User: A tryptophan sits among the strands of my target, a bacterial DUF3224 domain-containing protein. How does this 63-residue minibinder meet it?

Target: MSLEPHDDEGEPVPRATGGFHIDSWDQDTIDDREGATIGRVHITKTFHGDLEGTSTADLLTATGQVDGSAAYVAFERFTGTAHGHKGSFVLHHTATGSGGTRSLSWTILPDSGTGDLSGVTGGGDIAIEEDGTHTYVLDYELP

Starting binder: QLSPEREIRIYLSIAPEFGPEAKEAAVKYMARKFGMAEEEIRRRIAEEFRRIQREALAERRRR

A model of the two together, with the target as the first chain:
């Protein structure tokens, strides 16, 4: 028989859910030569729900010769609260697309947490709902 | 100096990951950067998107 883990107060393992809005977008081309274009994008976001705060994400992008063949890597610094725990942490984000197939990861960089979020670890996912809103799920642990 | 078309290609290469709020933010950014109306930027994005779709359909028909 499998039981769901709880802490001493009966709380479930932490999972932050909610949404965010993209506040700004700034981009440049770094290298536009035969075969591929390398670019950068700077994005800012405001988070609502179990995460409350803001983030900045800096992307390095690559676009191949075939439409839909692209990838990016990013670091995203979140500052605010997670279930009331105040601090900051960095997320490592990657995405790759080719031939209509895409993959995405969104993972907390170990040892990037500050304040009450010192020692935070975990990862999650981001979705775009049918109505265009952004939602997230972040499964995290504190020491 | 980067052209609007170059900026649009970068945006479209990652656009599916970011949805309509990113589109609006990117439109505002490009309009400001190039001194163009937002609607003109939207028009150019739509044109480039349609070009990509036509090329994808043509590729599927090749033997």
């Amino acid at each position: 028989m499998s039981l769901e883990p709880h802490d001493d107060e009966g709380e479930p393992v932490p999972r932050a859910t909610g949404g965010f809005h993209i506040d700004s977008w700034d981009q440049d081309t770094i290298d536009d030569r035969e075969g591929a274009t390398i670019g950068r994008v700077h994005i800012t976001k405001t988070f609502h729900g179990d995460l409350e705060g803001t983030s900045t994400a800096d992307l390095l992008t690559a676009t191949g010769q075939v439409d839909g063949s692209a990838a990016y890597v990013a670091f995203e610094r979140f500052t605010g609260t997670a279930h009331g725990h105040k601090g900051s942490f960095v997320l490592h984000h990657t995405a790759t697309g080719s031939g209509g197939t895409r993959s995405l990861s969104w993972t907390i960089l170990p040892d990037s947490g500050t304040g009450d979020l010192s020692g935070v670890t975990g990862g999650g996912d981001i979705a775009i709902e049918e109505d265009g809103t952004h939602t997230y799920v972040l499964d995290y642990e504190l020491p | 100096q980067l052209s609007p078309e170059r900026e649009i290609r970068i945006y479209l290469s990652i656009a599916p990951e970011f949805g309509p709020e990113a589109k609006e933010a990117a439109v505002k950014y490009m309009a400001r950067k190039f001194g163009m109306a937002e609607e003109e930027i939207r028009r150019r994005i739509a044109e480039e998107f349609r070009r990509i779709q036509r090329e994808a359909l043509a590729e599927r028909r090749r033997r």

Model: That tryptophan, target W25, lies against binder Y11, I14 and F18 from helix 1, and A22, A26 and Y29 from helix 2. Nearby, the target offers a hydrophobic patch around I43, L59 and Y72, and a polar stretch from D26 to D32. All structures and effects on binding described here are computed, and none is measured. Each trial is compared with the incumbent, the best design so far.

User: What does Y29G do?

Model: Computed binding goes up. In helix 2, the tyrosine rests on target W25, D26 and Q27 and hydrogen-bonds to the Q27 backbone, whereas glycine only grazes W25. Meanwhile, binder E7 gains contact with target D28 and hydrogen bonds to T29. Removing the ring may let the neighbouring helix settle better against the target. Y29G is carried forward.

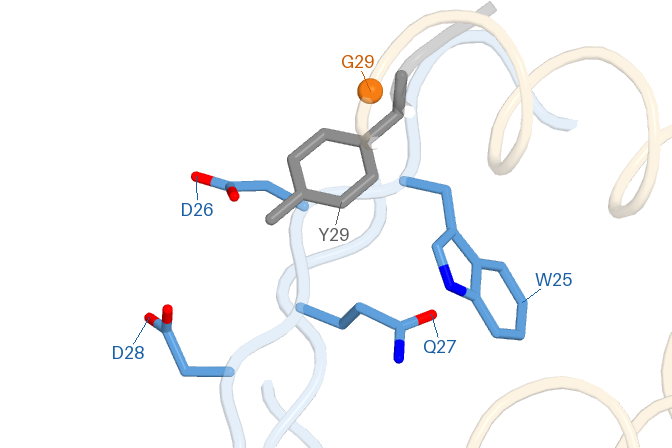
Y29G beside target W25, D26, Q27 and D28, with the old side chain gray, the new residue orange and the target's residues blue. The close-ups each come from a single predicted structure, whose polar contacts are dashed; the text counts only contacts that most of the models share.

User: And I52V, in helix 3?

Model: It leaves computed binding about the same. Isoleucine just brushes target D67, in a loop, while valine sits against it, and binder I14 picks up contact with target Y72. These added contacts bring no evident benefit, so I52 stays.

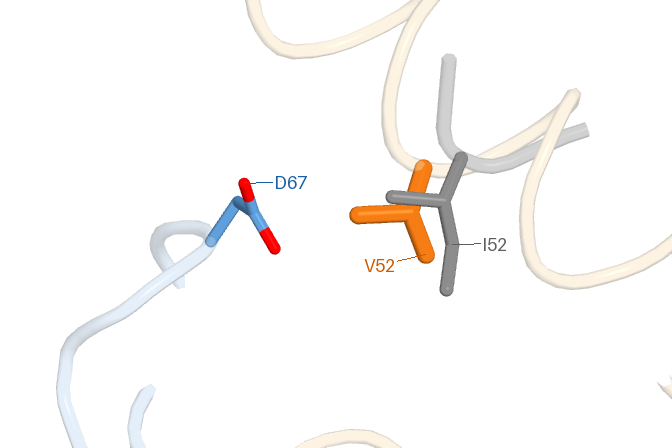
I52V with target D67.

User: What about I14Y?

Model: Computed binding holds roughly level. In the incumbent, this helix 1 isoleucine leans on target W25. Tyrosine keeps that contact, reaches V41, T61 and T63, and hydrogen-bonds to T61. Elsewhere, binder R6 gains a hydrogen bond to target T37, but binder E7 loses its packing against Q27 and D28 and its bond to the T29 backbone. The gains and losses may cancel, and the edit is not kept.

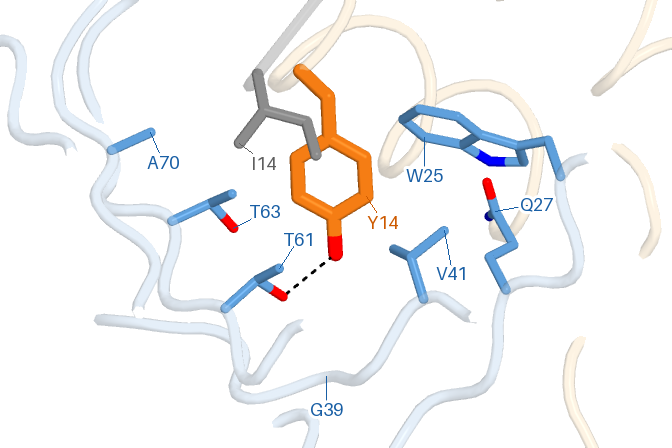
I14Y with target W25, V41, T61 and T63.

User: How does G29V fare?

Model: Computed binding goes down. Glycine lightly touches target W25, but the valine variant cannot be placed reliably on the target, so there are no new contacts to compare. Since glycine outranks both tyrosine and valine, this spot may favor minimal bulk or a more pliable backbone. G29 remains.

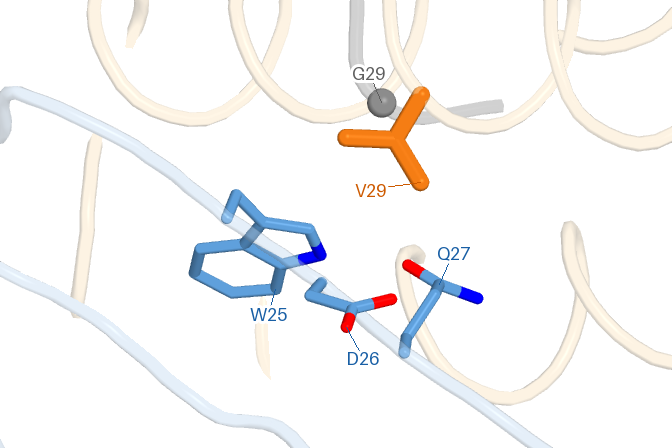
G29V near target W25, D26 and Q27.

User: What happens with F18L?

Model: Computed binding goes down sharply. At the end of helix 1, F18 nestles among target I22, W25, I43, L59 and Y72, with a backbone hydrogen bond to H134. The leucine variant yields no trustworthy bound arrangement. Leucine is also hydrophobic, but it probably cannot fill this patch as the broad aromatic ring does. The incumbent keeps F18.

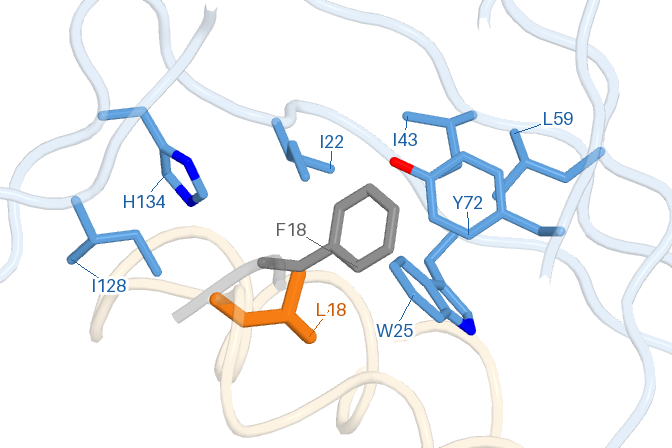
F18L among target I22, W25, I43, L59, Y72 and H134.

User: And next door, E17L?

Model: Here computed binding goes up by a large margin. Glutamate contacts target Y72 and R102, forming a salt bridge with the arginine. Leucine gives up the bridge, still touches both residues, and adds A70, A71 and T96. Binder R6 also gains a hydrogen bond to target T37, while binder E7 stops pressing on Q27 and the like-charged D28. The surface under position 17 is largely nonpolar, so covering it with leucine seems worth more than pairing charges. E17L joins Y29G in the incumbent.

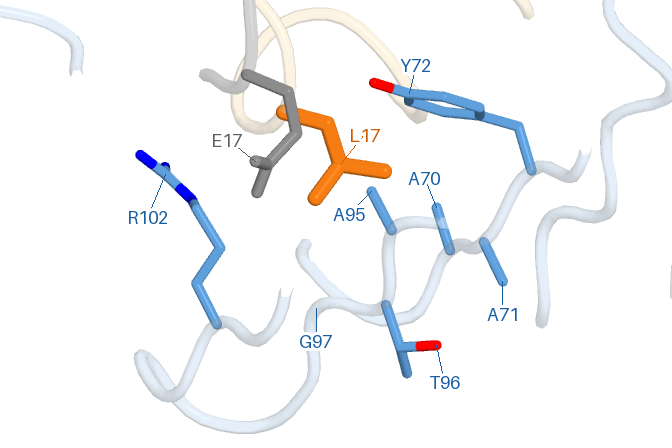
E17L with target A70, A71, Y72, T96 and R102.

User: What does L17V do there?

Model: It sends computed binding far down. Valine retains target A70 and Y72 but loses leucine's packing against A71, T96 and R102, although it makes a backbone hydrogen bond to R102. Binder I14 also loses touch with target T61. Being hydrophobic is apparently not enough without the reach, and L17 stays.

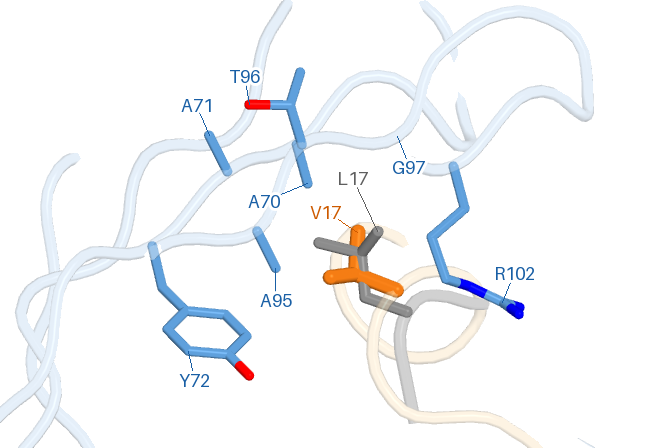
L17V with target A70, A71, Y72, T96 and R102.

User: How about A25K, in helix 2?

Model: With that edit, computed binding goes down. Alanine fits against target I22 and S24, and lysine extends this to D23 without forming a salt bridge. Binder R6 trades its bond to target T37 for packing against D32, and binder E7 presses on Q27 and nears the negative D28. Binder L2 and Y11 lose contact with target T29 and W25, respectively. The longer side chain may nudge the whole binder out of position. A25 is retained.

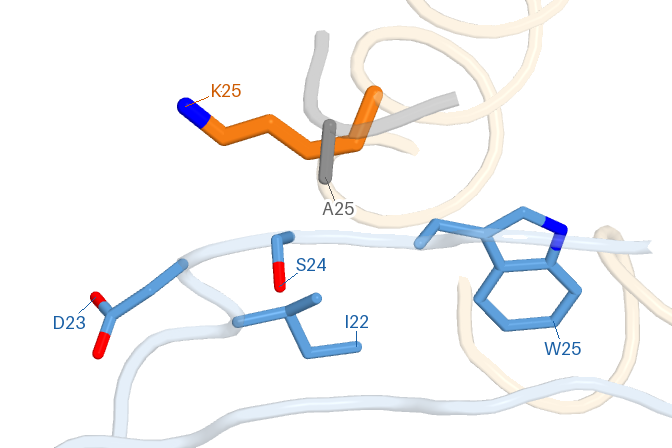
A25K beside target I22, D23, S24 and W25.

User: What comes of K33Y?

Model: There is no appreciable change in computed binding. This helix 2 lysine forms a salt bridge with target D28 and a hydrogen bond to the Q27 backbone. Tyrosine replaces them with a hydrogen bond to D28, and binder E7 ends up near that same aspartate. One polar link may stand in for the others, but the incumbent keeps K33.

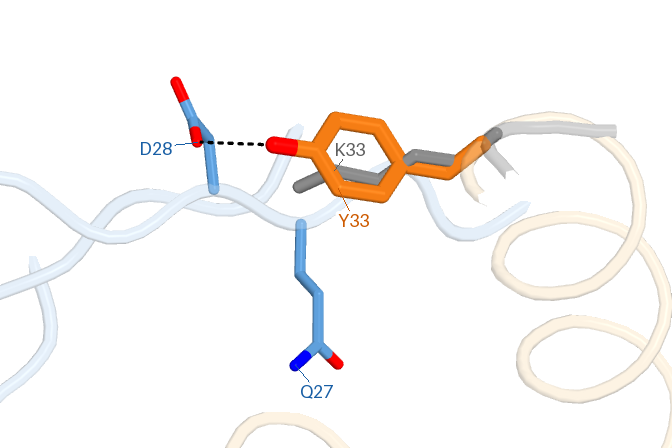
K33Y with target Q27 and D28.

User: And K33L?

Model: Computed binding goes down. Leucine can make neither of lysine's polar links and only skims target Q27. Binder M30 gains contact with Q27, while binder L2 loses target T29. Taken with the tyrosine result, this suggests that position 33 needs a side chain able to donate a hydrogen bond to this acidic stretch. The edit is dropped.

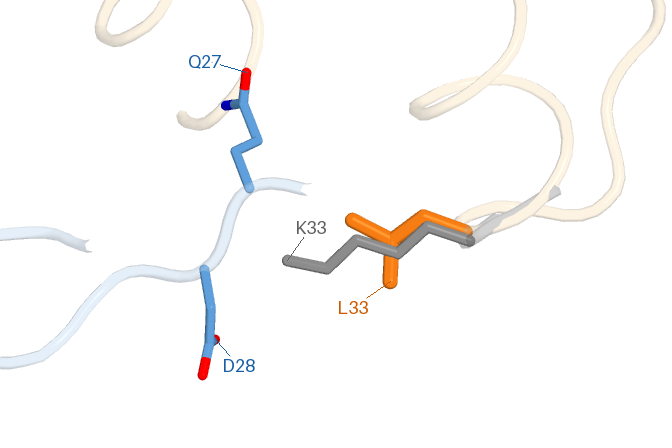
K33L with target Q27 and D28.

User: What does E7Q change?

Model: Computed binding stays about where it was. In helix 1, glutamate's side chain hydrogen-bonds to target Q27 and T29. With glutamine, only the backbone bond to Q27 survives, but binder K33 gains a salt bridge with target D26, which may compensate. E7 remains.

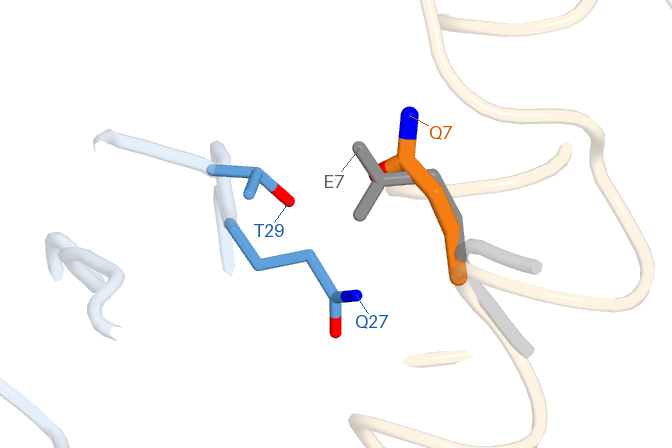
E7Q with target Q27 and T29.

User: What about reversing a charge with R32E?

Model: It makes little difference to computed binding. The helix 2 arginine has a salt bridge with target D26, whereas glutamate finds no lasting partner. Binder L17 gains a backbone hydrogen bond to target R102, and binder E21 settles against target H21. The bridge appears dispensable, though R32 stays in the incumbent.

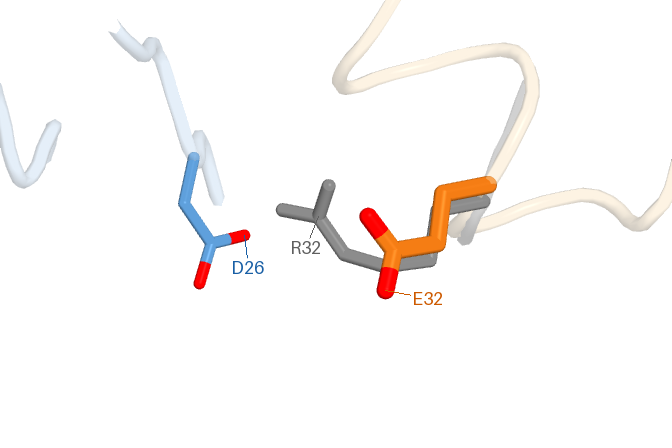
R32E with target D26.

User: How does L17I compare?

Model: Computed binding goes down, though less than with valine. Isoleucine keeps target A70, Y72 and T96 and adds G97, but it loses A71 and swaps packing against R102 for a backbone hydrogen bond. It is the same size as leucine, so shape is the likely difference: branching next to the backbone may suit both this surface and the helix less well. L17 is kept.

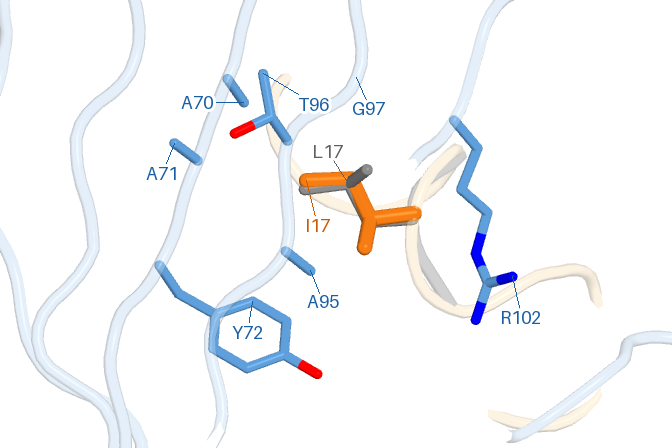
L17I with target A70, A71, Y72, T96, G97 and R102.

User: And A22I on the binder?

Model: Computed binding is essentially unchanged. The helix 2 alanine lies against target W25. Isoleucine does too and also reaches the target's own I22, while binder E21 gains packing against target H21. There seems to be room for the extra bulk but no reward for it, so A22 stays.

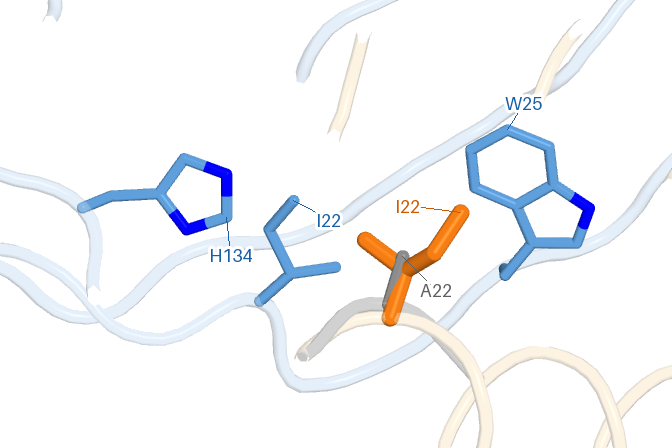
Binder edit A22I with target I22, W25 and H134.

User: What does I14Y do now that the incumbent carries L17?

Model: This time computed binding goes down. Isoleucine touches target W25 and T61, and tyrosine again covers W25, V41, T61 and T63, with a hydrogen bond to T61. Binder L17 loses target A71. The ring may be harder to accommodate beside leucine than beside glutamate, though the contacts do not establish that. An edit that is neutral in one design can be costly in another, and this one is set aside.

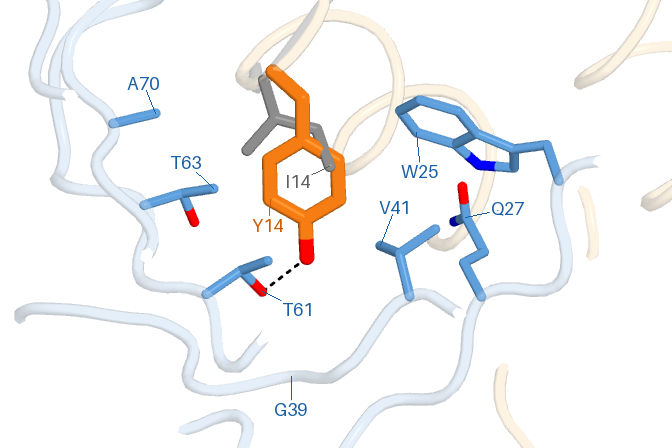
I14Y with target W25, V41, T61, T63 and A70.

User: What about I14L?

Model: Computed binding goes up. Leucine keeps isoleucine's contacts with target W25 and T61 and adds T63. Binder L17 loses target A71 here as well, so that loss alone cannot explain the tyrosine result. Leucine plausibly supplies the extra reach without the bulk of a rigid ring. I14L is carried forward.

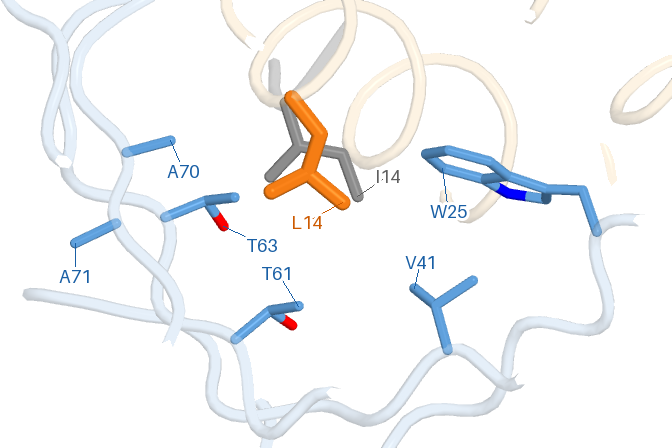
I14L with target W25, T61, T63, A70 and A71.

User: Which design comes out best overall?

Model: The one carrying Y29G, E17L and I14L. Its computed binding is far above that of the start, and its interface is predicted with confidence.

Final binder: QLSPEREIRIYLSLAPLFGPEAKEAAVKGMARKFGMAEEEIRRRIAEEFRRIQREALAERRRR

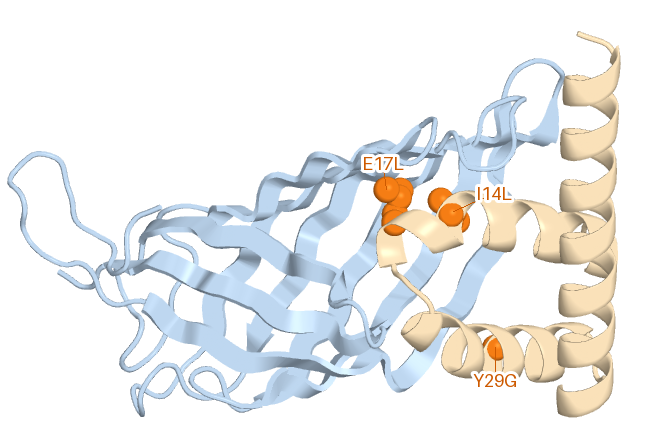
The whole final complex, with the target pale blue, the binder pale orange and the side chains that differ from the start as orange spheres.

User: So what does this target want from a binder?

Model: The predictions favor a hydrophobic core on helix 1, with closely matched shapes. That means phenylalanine at binder position 18 for the patch of target I22, W25, I43, L59 and Y72, leucine at 17 across target A70, Y72, T96 and R102, and leucine at 14 against target W25, T61 and T63. On helix 2, they favor small residues at 25 and 29, alanine and glycine respectively, and a hydrogen-bond donor such as lysine or tyrosine at 33, facing target D28. Binder positions 7, 22, 32 and 52 each tolerate the substitution tried.

They disfavor replacing the ring at binder position 18 with leucine, putting glutamate, valine or isoleucine at 17, and pairing tyrosine at 14 with L17. Lysine at 25, tyrosine or valine at 29 and leucine at 33 are also predicted to weaken binding.